Side chains at the interface of a minibinder and TraA

A tryptophan stands out in this site on the conjugal transfer protein TraA, with a phenylalanine and a tyrosine sharing its largely helical, hydrophobic surface. Against it sits a helical minibinder of 67 residues. All the structures and binding effects described here are computed predictions, and none is measured.

Here is the target: MRELTDSRKAFEEVRPFGWRDAEAAYAKNPALPAEAASGRVQRAITALQLETEIRTDRADLGKRADRFIDNWKKLEAKSLAQYQGSDIGGYRATRRTMGEMAYKLERDPQLKSVLANRKAALGIAMDSQRSIGRELCFKHGIDYGIGRGIGIGM

And here is the starting binder: SYRKEIEEKVIEIFKKIVKSKSLDFNIAVGLILLYIEEISDEDLLKLLKKVPPDHYEEFKKIIEENN

Here is the predicted structure of the unmutated complex.
Amino acid sequence: MRELTDSRKAFEEVRPFGWRDAEAAYAKNPALPAEAASGRVQRAITALQLETEIRTDRADLGKRADRFIDNWKKLEAKSLAQYQGSDIGGYRATRRTMGEMAYKLERDPQLKSVLANRKAALGIAMDSQRSIGRELCFKHGIDYGIGRGIGIGM
Amino acid sequence: SYRKEIEEKVIEIFKKIVKSKSLDFNIAVGLILLYIEEISDEDLLKLLKKVPPDHYEEFKKIIEENN
């Protein structure tokens, strides 16, 4: 009955994340080993497949979140440089792009959910009462609706 | 197919001894069942060594007879 530490290493050489996915599946559904013993093996296999899909989907969302953060920070730096360099037209265009990104984020619930756990990377307080895209606009003084339509003040 | 034959034998072994309740054993068996149609014979044999040692040569024979 002693644990098989060498087993884990061998399995990870074949599929690096498989053991971790199986640990997650069995932690979420502790009855699965006993069900497999009664002959209902397919539920265990399905649960392992699901954990792999969840991890893979989250990795893709994580990359999308990284790109959003990187792009936002680049636009933030660009707008500051434009303002300091008296490029007012460029400054306004950059802020419009930031507003459009925030507006689009609010319509992307998966990305918004991931970014809600990464507010510090965007300079937002974790306890903010606004949704994340609205809070980004608030922090930078950007009219949240600027990407939706025409404002009288431009 | 011989992968199906191996799968059935792994399930039979799993039923016999999963009640000994090693979490690591249950993980190893579950992963073999998940991977069995996707991995190479070399990788499959490597993993099968980690699941009941009394049957490894039997698994190896099945694989070799079908290559």

The binder's second helix lays I27, A28 and L31 against that tryptophan, W19. Its first helix meets the target around A36 and V41, and its third covers target A10, F11 and V14. At each step we compare a variant with its parent, the best design so far.

Step 1. Y35→L scores below the parent. Both the tyrosine and the leucine, in the second helix, rest against target R15. A flat ring may suit the arginine's flat, charged end better than a branched chain does, and the tyrosine stays.

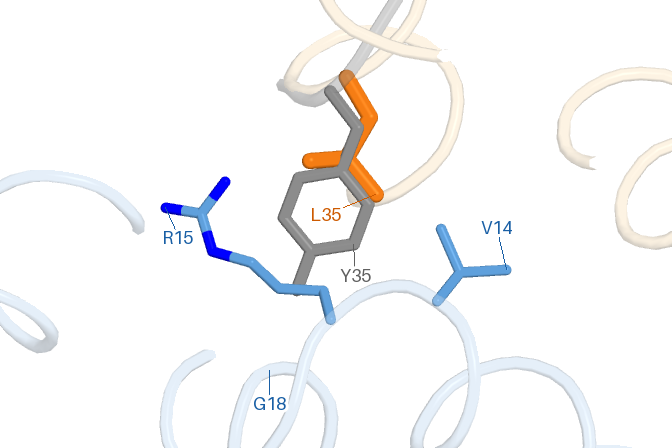
Y35→L, with the old side chain in gray, the new in orange, and target V14, R15 and G18 in blue. Throughout, dashed lines are the polar contacts of just the one model drawn; the text goes by what most predictions agree on, which may be fewer bonds.

Step 2. L33→Y is predicted to bind much more weakly. The leucine, also in the second helix, leans on target I45, whereas the variant has no reliable placement on TraA. Perhaps the longer, rigid ring cannot fit there.

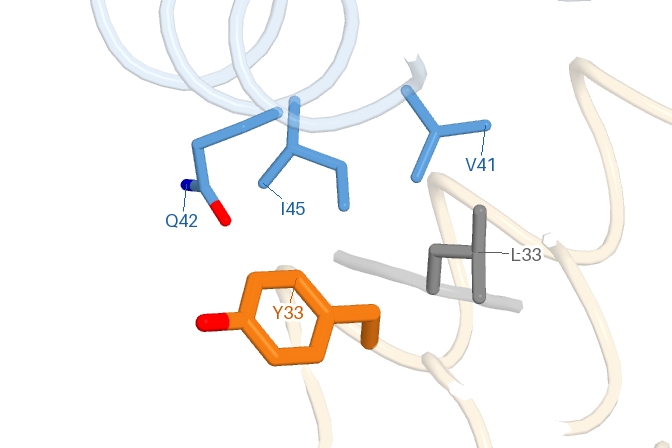
L33→Y beside target V41, Q42 and I45.

Step 3. K15→L/K46→R is strongly disfavored by the calculation. In the parent, K15 of the first helix only grazes target A37 and G39, while K46 of the third forms a salt bridge with target E13. Leucine removes a charge and arginine keeps one, but the resulting complex is too uncertain to show which matters.

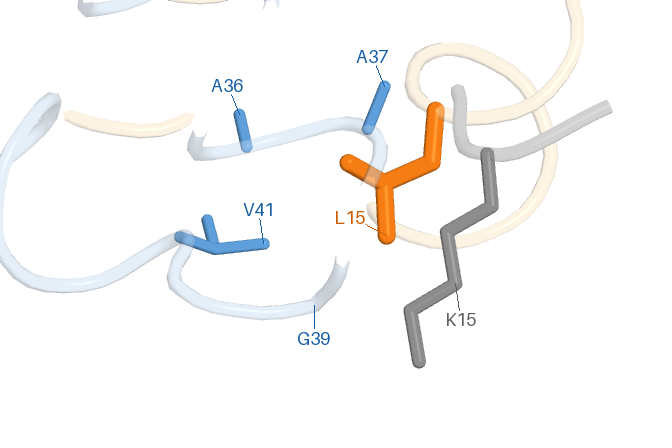
K15→L overlaid on the parent's pose, near target A37 and G39.

Step 4. A28→M/L31→Y is expected to hurt badly. Both second-helix residues normally touch target F11 and W19, and L31 also reaches target G18, A22 and L48. No convincing complex remains. Enlarging both side chains plausibly overfills this patch, though either alone might be responsible.

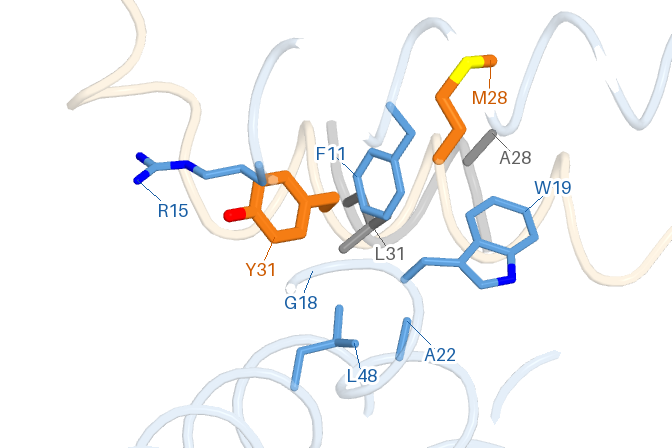
A28→M/L31→Y among target F11, W19, A22 and L48.

Step 5. L34→D scores far below the parent. This second-helix leucine lies against target L48 and Q49, and with aspartate the binder's position becomes uncertain. In this parent, at least, a short, charged side chain seems unable to make up for the lost hydrophobic contact.

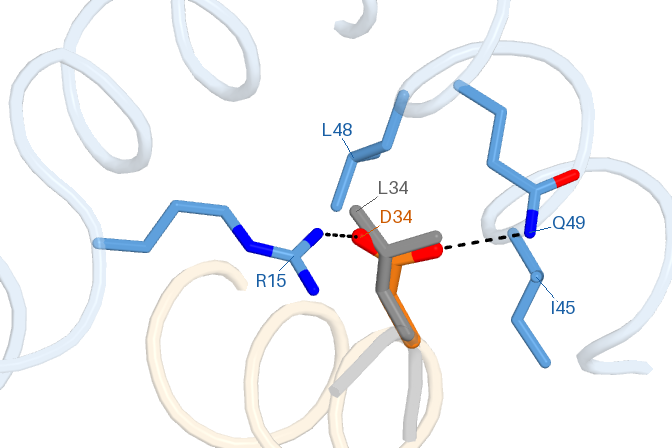
L34→D facing target I45, L48 and Q49.

Step 6. I11→V/L34→Q is predicted to be very damaging. Valine shortens the first-helix side chain that meets target V41, and glutamine puts a polar group where leucine meets target L48 and Q49. Either could thin the hydrophobic contact, but we have no dependable structure to check.

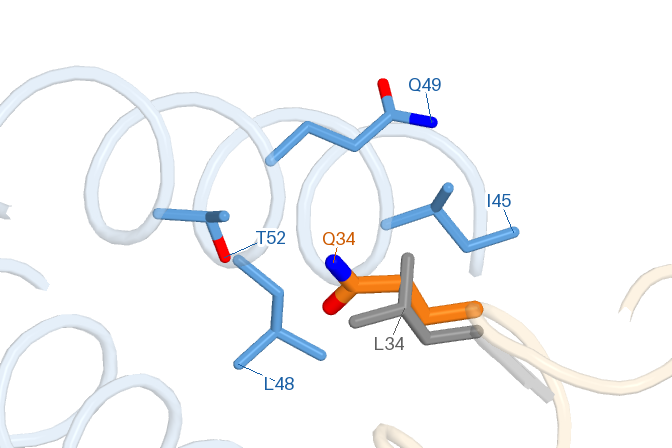
L34→Q with target I45, L48, Q49 and T52.

Step 7. With N26→Q/I27→M, predicted binding is far weaker. In the parent's second helix, N26 makes a backbone hydrogen bond with target Y26 and touches target P33, while I27 nestles among target W19, A22, E23 and Y26. The variant finds no clear seat, possibly because longer, more flexible side chains disturb that fit.

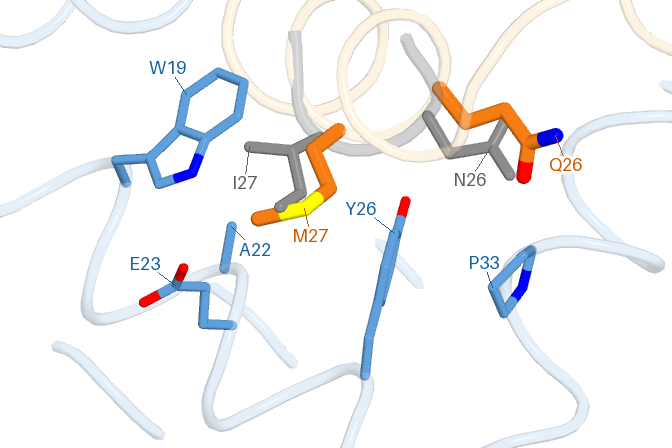
N26→Q/I27→M near target W19, Y26 and P33.

Step 8. The calculation heavily disfavors I27→L/K46→H. Leucine shifts the branch point of the side chain beside target W19, and histidine, shorter and mostly neutral, is a poor substitute for lysine opposite target E13. Either might explain why no trustworthy arrangement emerges.

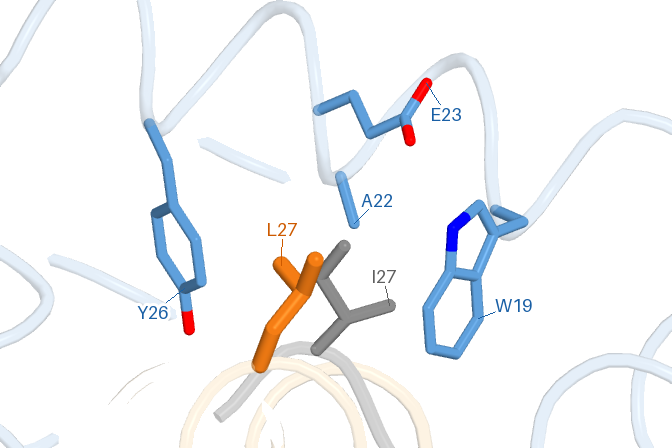
I27→L against target W19, A22, E23 and Y26.

Step 9. D24→Y/I32→Y scores far below the parent. Binder D24 and I32, both in the second helix, contact target W19 and F11 respectively. Aromatic rings often pair well, yet here the binding mode becomes unclear, so one or both tyrosines may be too bulky.

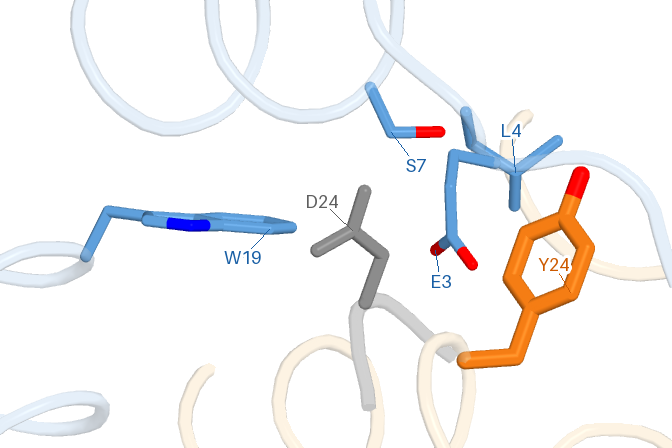
D24→Y overlaid on the parent's pose, with target E3, L4, S7 and W19.

Step 10. I11→Y/N26→L is expected to bind much more weakly. A large ring replaces the isoleucine beside target V41, and the amide beside target Y26 and P33 becomes a hydrocarbon. Crowding and lost polarity are both candidates, and the poorly defined complex cannot separate them.

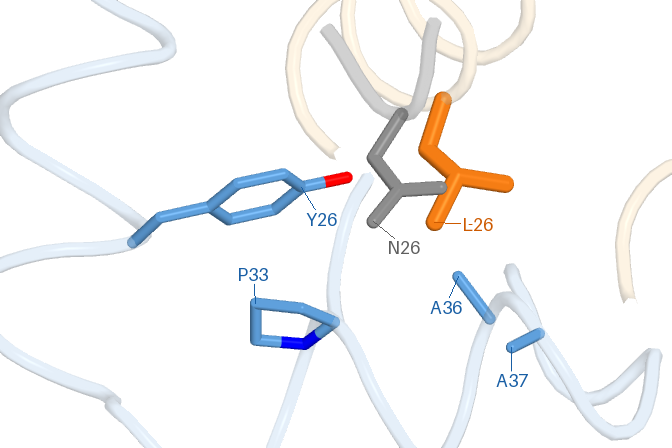
N26→L beside target Y26, P33, A36 and A37.

Step 11. G30→Y/L47→E is predicted to be severely damaging. Binder G30, in the second helix, hardly reaches target Y26 and L48, while L47, in the third, covers target A10, F11 and V14. The variant cannot be placed with confidence. Tyrosine may overfill the gap, or glutamate may bring charge onto a nonpolar patch.

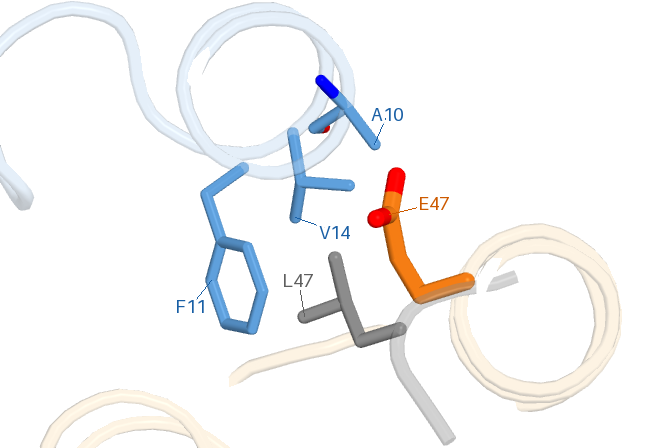
L47→E overlaid on the parent's pose, facing target A10, F11 and V14.

Step 12. D43→T is strongly disfavored in the calculation. The third-helix aspartate sits against target V14, and threonine leaves no reliable complex. That contact does not explain so large an effect.

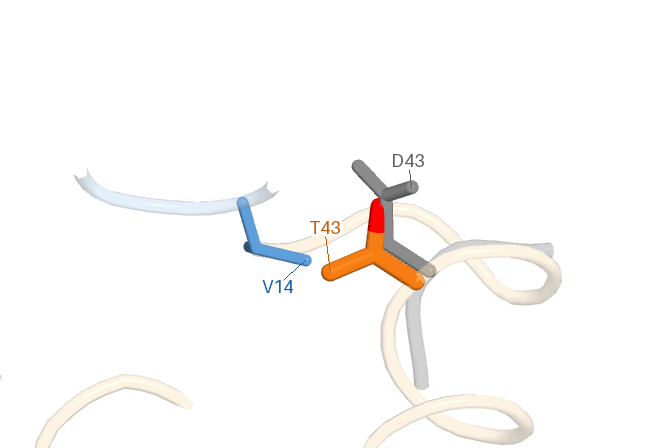
D43→T overlaid on the parent's pose, next to target V14.

Step 13. N26→D is expected to hurt greatly. Aspartate nearly matches asparagine in shape, yet the arrangement against target Y26 and P33 gives way to an uncertain one. We can infer that this position dislikes negative charge or needs the amide's hydrogen-bond donor.

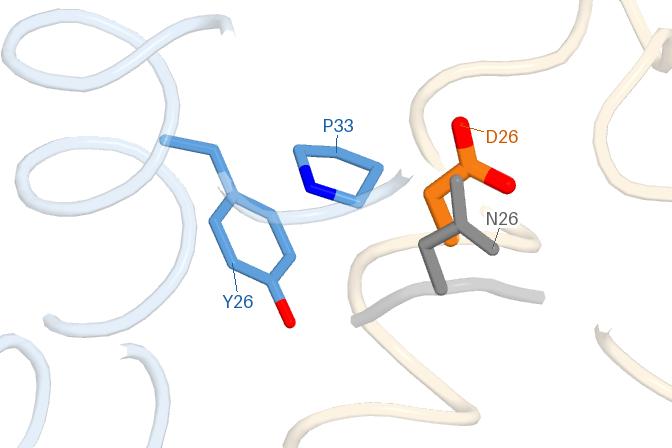
N26→D with target Y26 and P33.

Step 14. I32→L is predicted to bind more tightly. Old and new side chains both contact target F11, while elsewhere binder N26 loses its packing against target Y26. The contacts offer no clear reason for the gain, though leucine may fit the ring better and generally favors a helix. This variant becomes the parent.

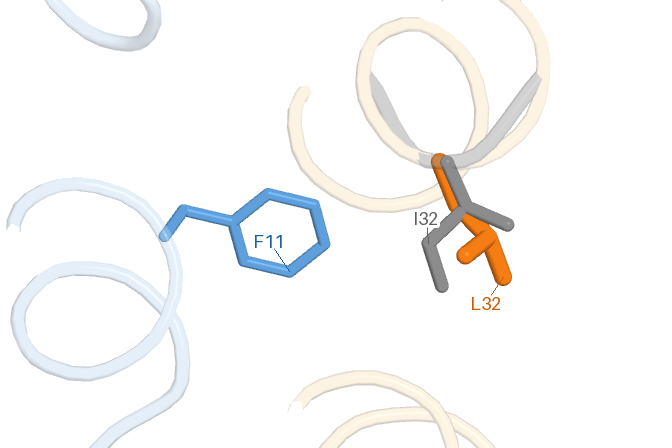
I32→L against target F11.

Step 15. I27→Y/K50→Y scores far below the new parent. Binder I27 belongs to the cluster around target W19, and K50, in the third helix, now rests on target A10. With the tyrosines, no credible placement survives. Crowding at position 27 is plausible, but that mutation is not tested alone.

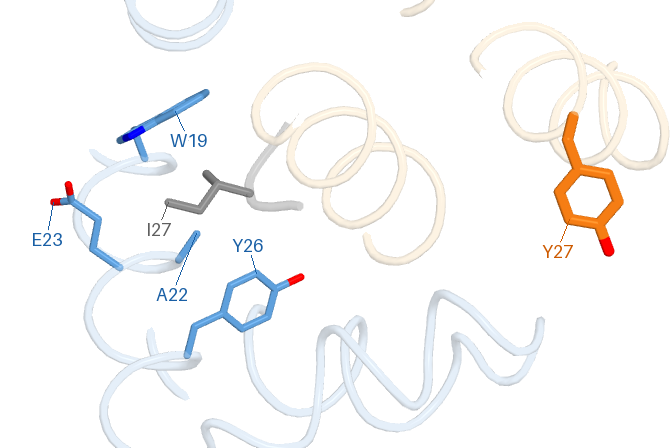
I27→Y overlaid on the parent's pose, among target W19, A22, E23 and Y26.

Step 16. For K15→T/Y35→Q, the prediction is much weaker binding. In this parent, K15 lies against target G39 and Y35 against target R15, while the variant's contacts are uncertain. Losing the ring would fit what we see in step 1, although the shorter threonine may also contribute.

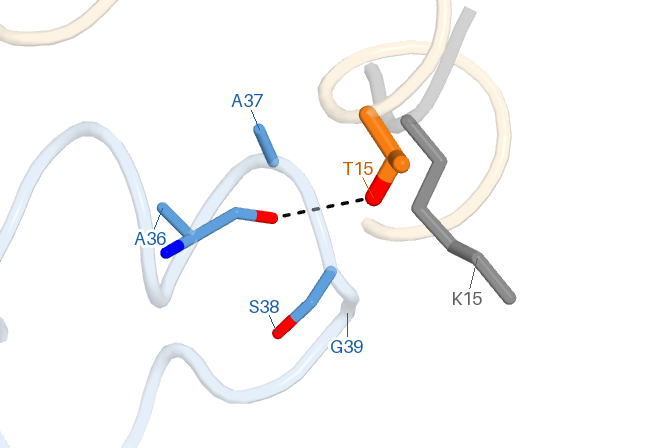
K15→T near target A36, A37, S38 and G39.

Step 17. G30→V/L34→D is favored by the calculation and is carried forward. Where glycine offered almost no contact, valine meets target A44 and I45. Aspartate keeps leucine's contact with target L48, adds I45 and hydrogen bonds to Q49. Binder N26 trades its backbone hydrogen bond for hydrogen bonds to target Y26 and the backbone of P33, and regains its packing against Y26. Meanwhile, binder I11 and L33 let go of target V41 and I45 respectively. Recall that L34→D alone is predicted to be very damaging in step 5. Valine may supply hydrophobic contact that makes aspartate acceptable, but I32→L is now present too, so we cannot credit any one mutation.

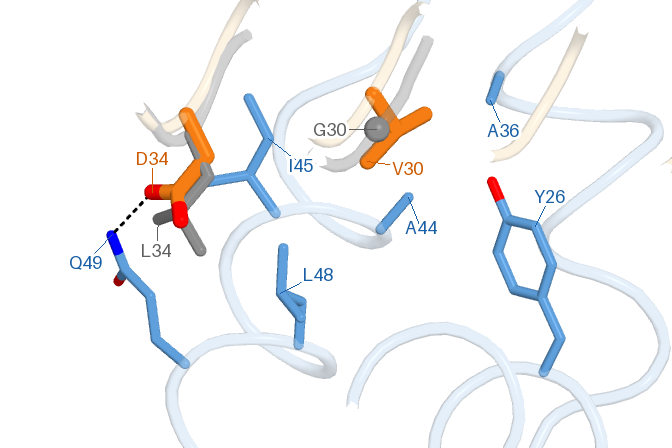
G30→V/L34→D with target A44, I45, L48 and Q49.

Step 18. L23→I is predicted to be tolerated, scoring about level with the parent. Either side chain, early in the second helix, touches target Y26 and P33, which suggests that branching matters little here. The parent keeps its leucine.

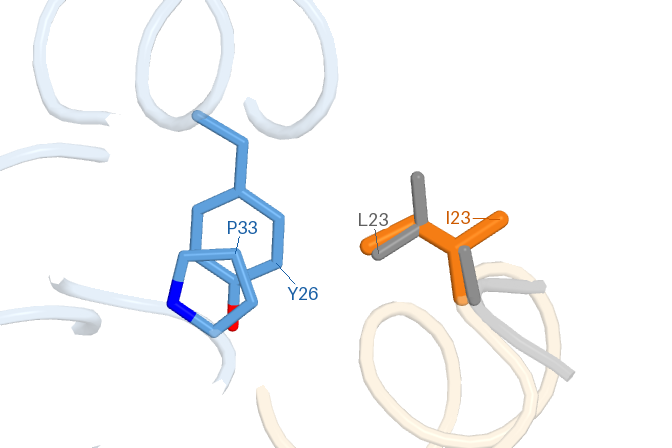
L23→I beside target Y26 and P33.

The best design therefore carries G30→V/I32→L/L34→D. It scores far above the starting binder, and its interface is predicted with confidence.

Here is its sequence: SYRKEIEEKVIEIFKKIVKSKSLDFNIAVVLLLDYIEEISDEDLLKLLKKVPPDHYEEFKKIIEENN

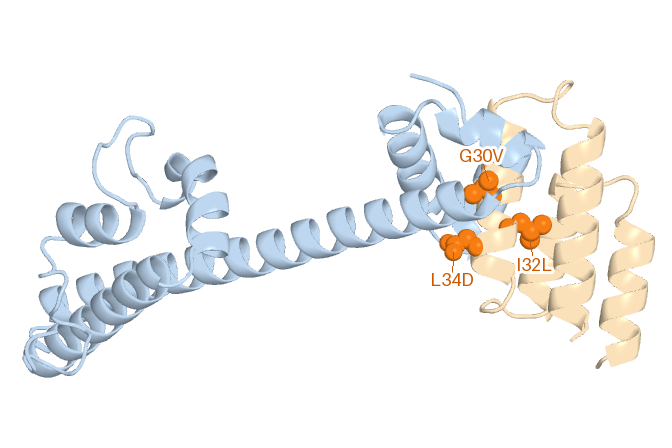
The final complex, with the target in pale blue, the binder in pale orange, and the mutated side chains as orange spheres.

So what does TraA want from a binder? The predictions favor a second helix that presents small and medium aliphatic side chains to the target's aromatic ones: I27, A28 and L31 against W19, L32 against F11, and leucine or isoleucine at position 23 against Y26. They favor asparagine at binder position 26 for its hydrogen bonds, and valine at 30 together with aspartate at 34, facing target A44, I45, L48 and Q49. Around this core, the preferred design keeps an aromatic Y35 and an acidic E38 at target R15, a basic K46 at target E13, a hydrophobic L47 over target A10, F11 and V14, and F14 against target A36 and A37.

The clearest predicted warnings come from single mutations in the binder: avoid aspartate at 26, tyrosine at 33, leucine at 35, threonine at 43, and aspartate at 34 without its accompanying changes. Added bulk around the aromatic patch also looks risky. Every variant that introduces a tyrosine is strongly disfavored, although most of that evidence comes from paired mutations.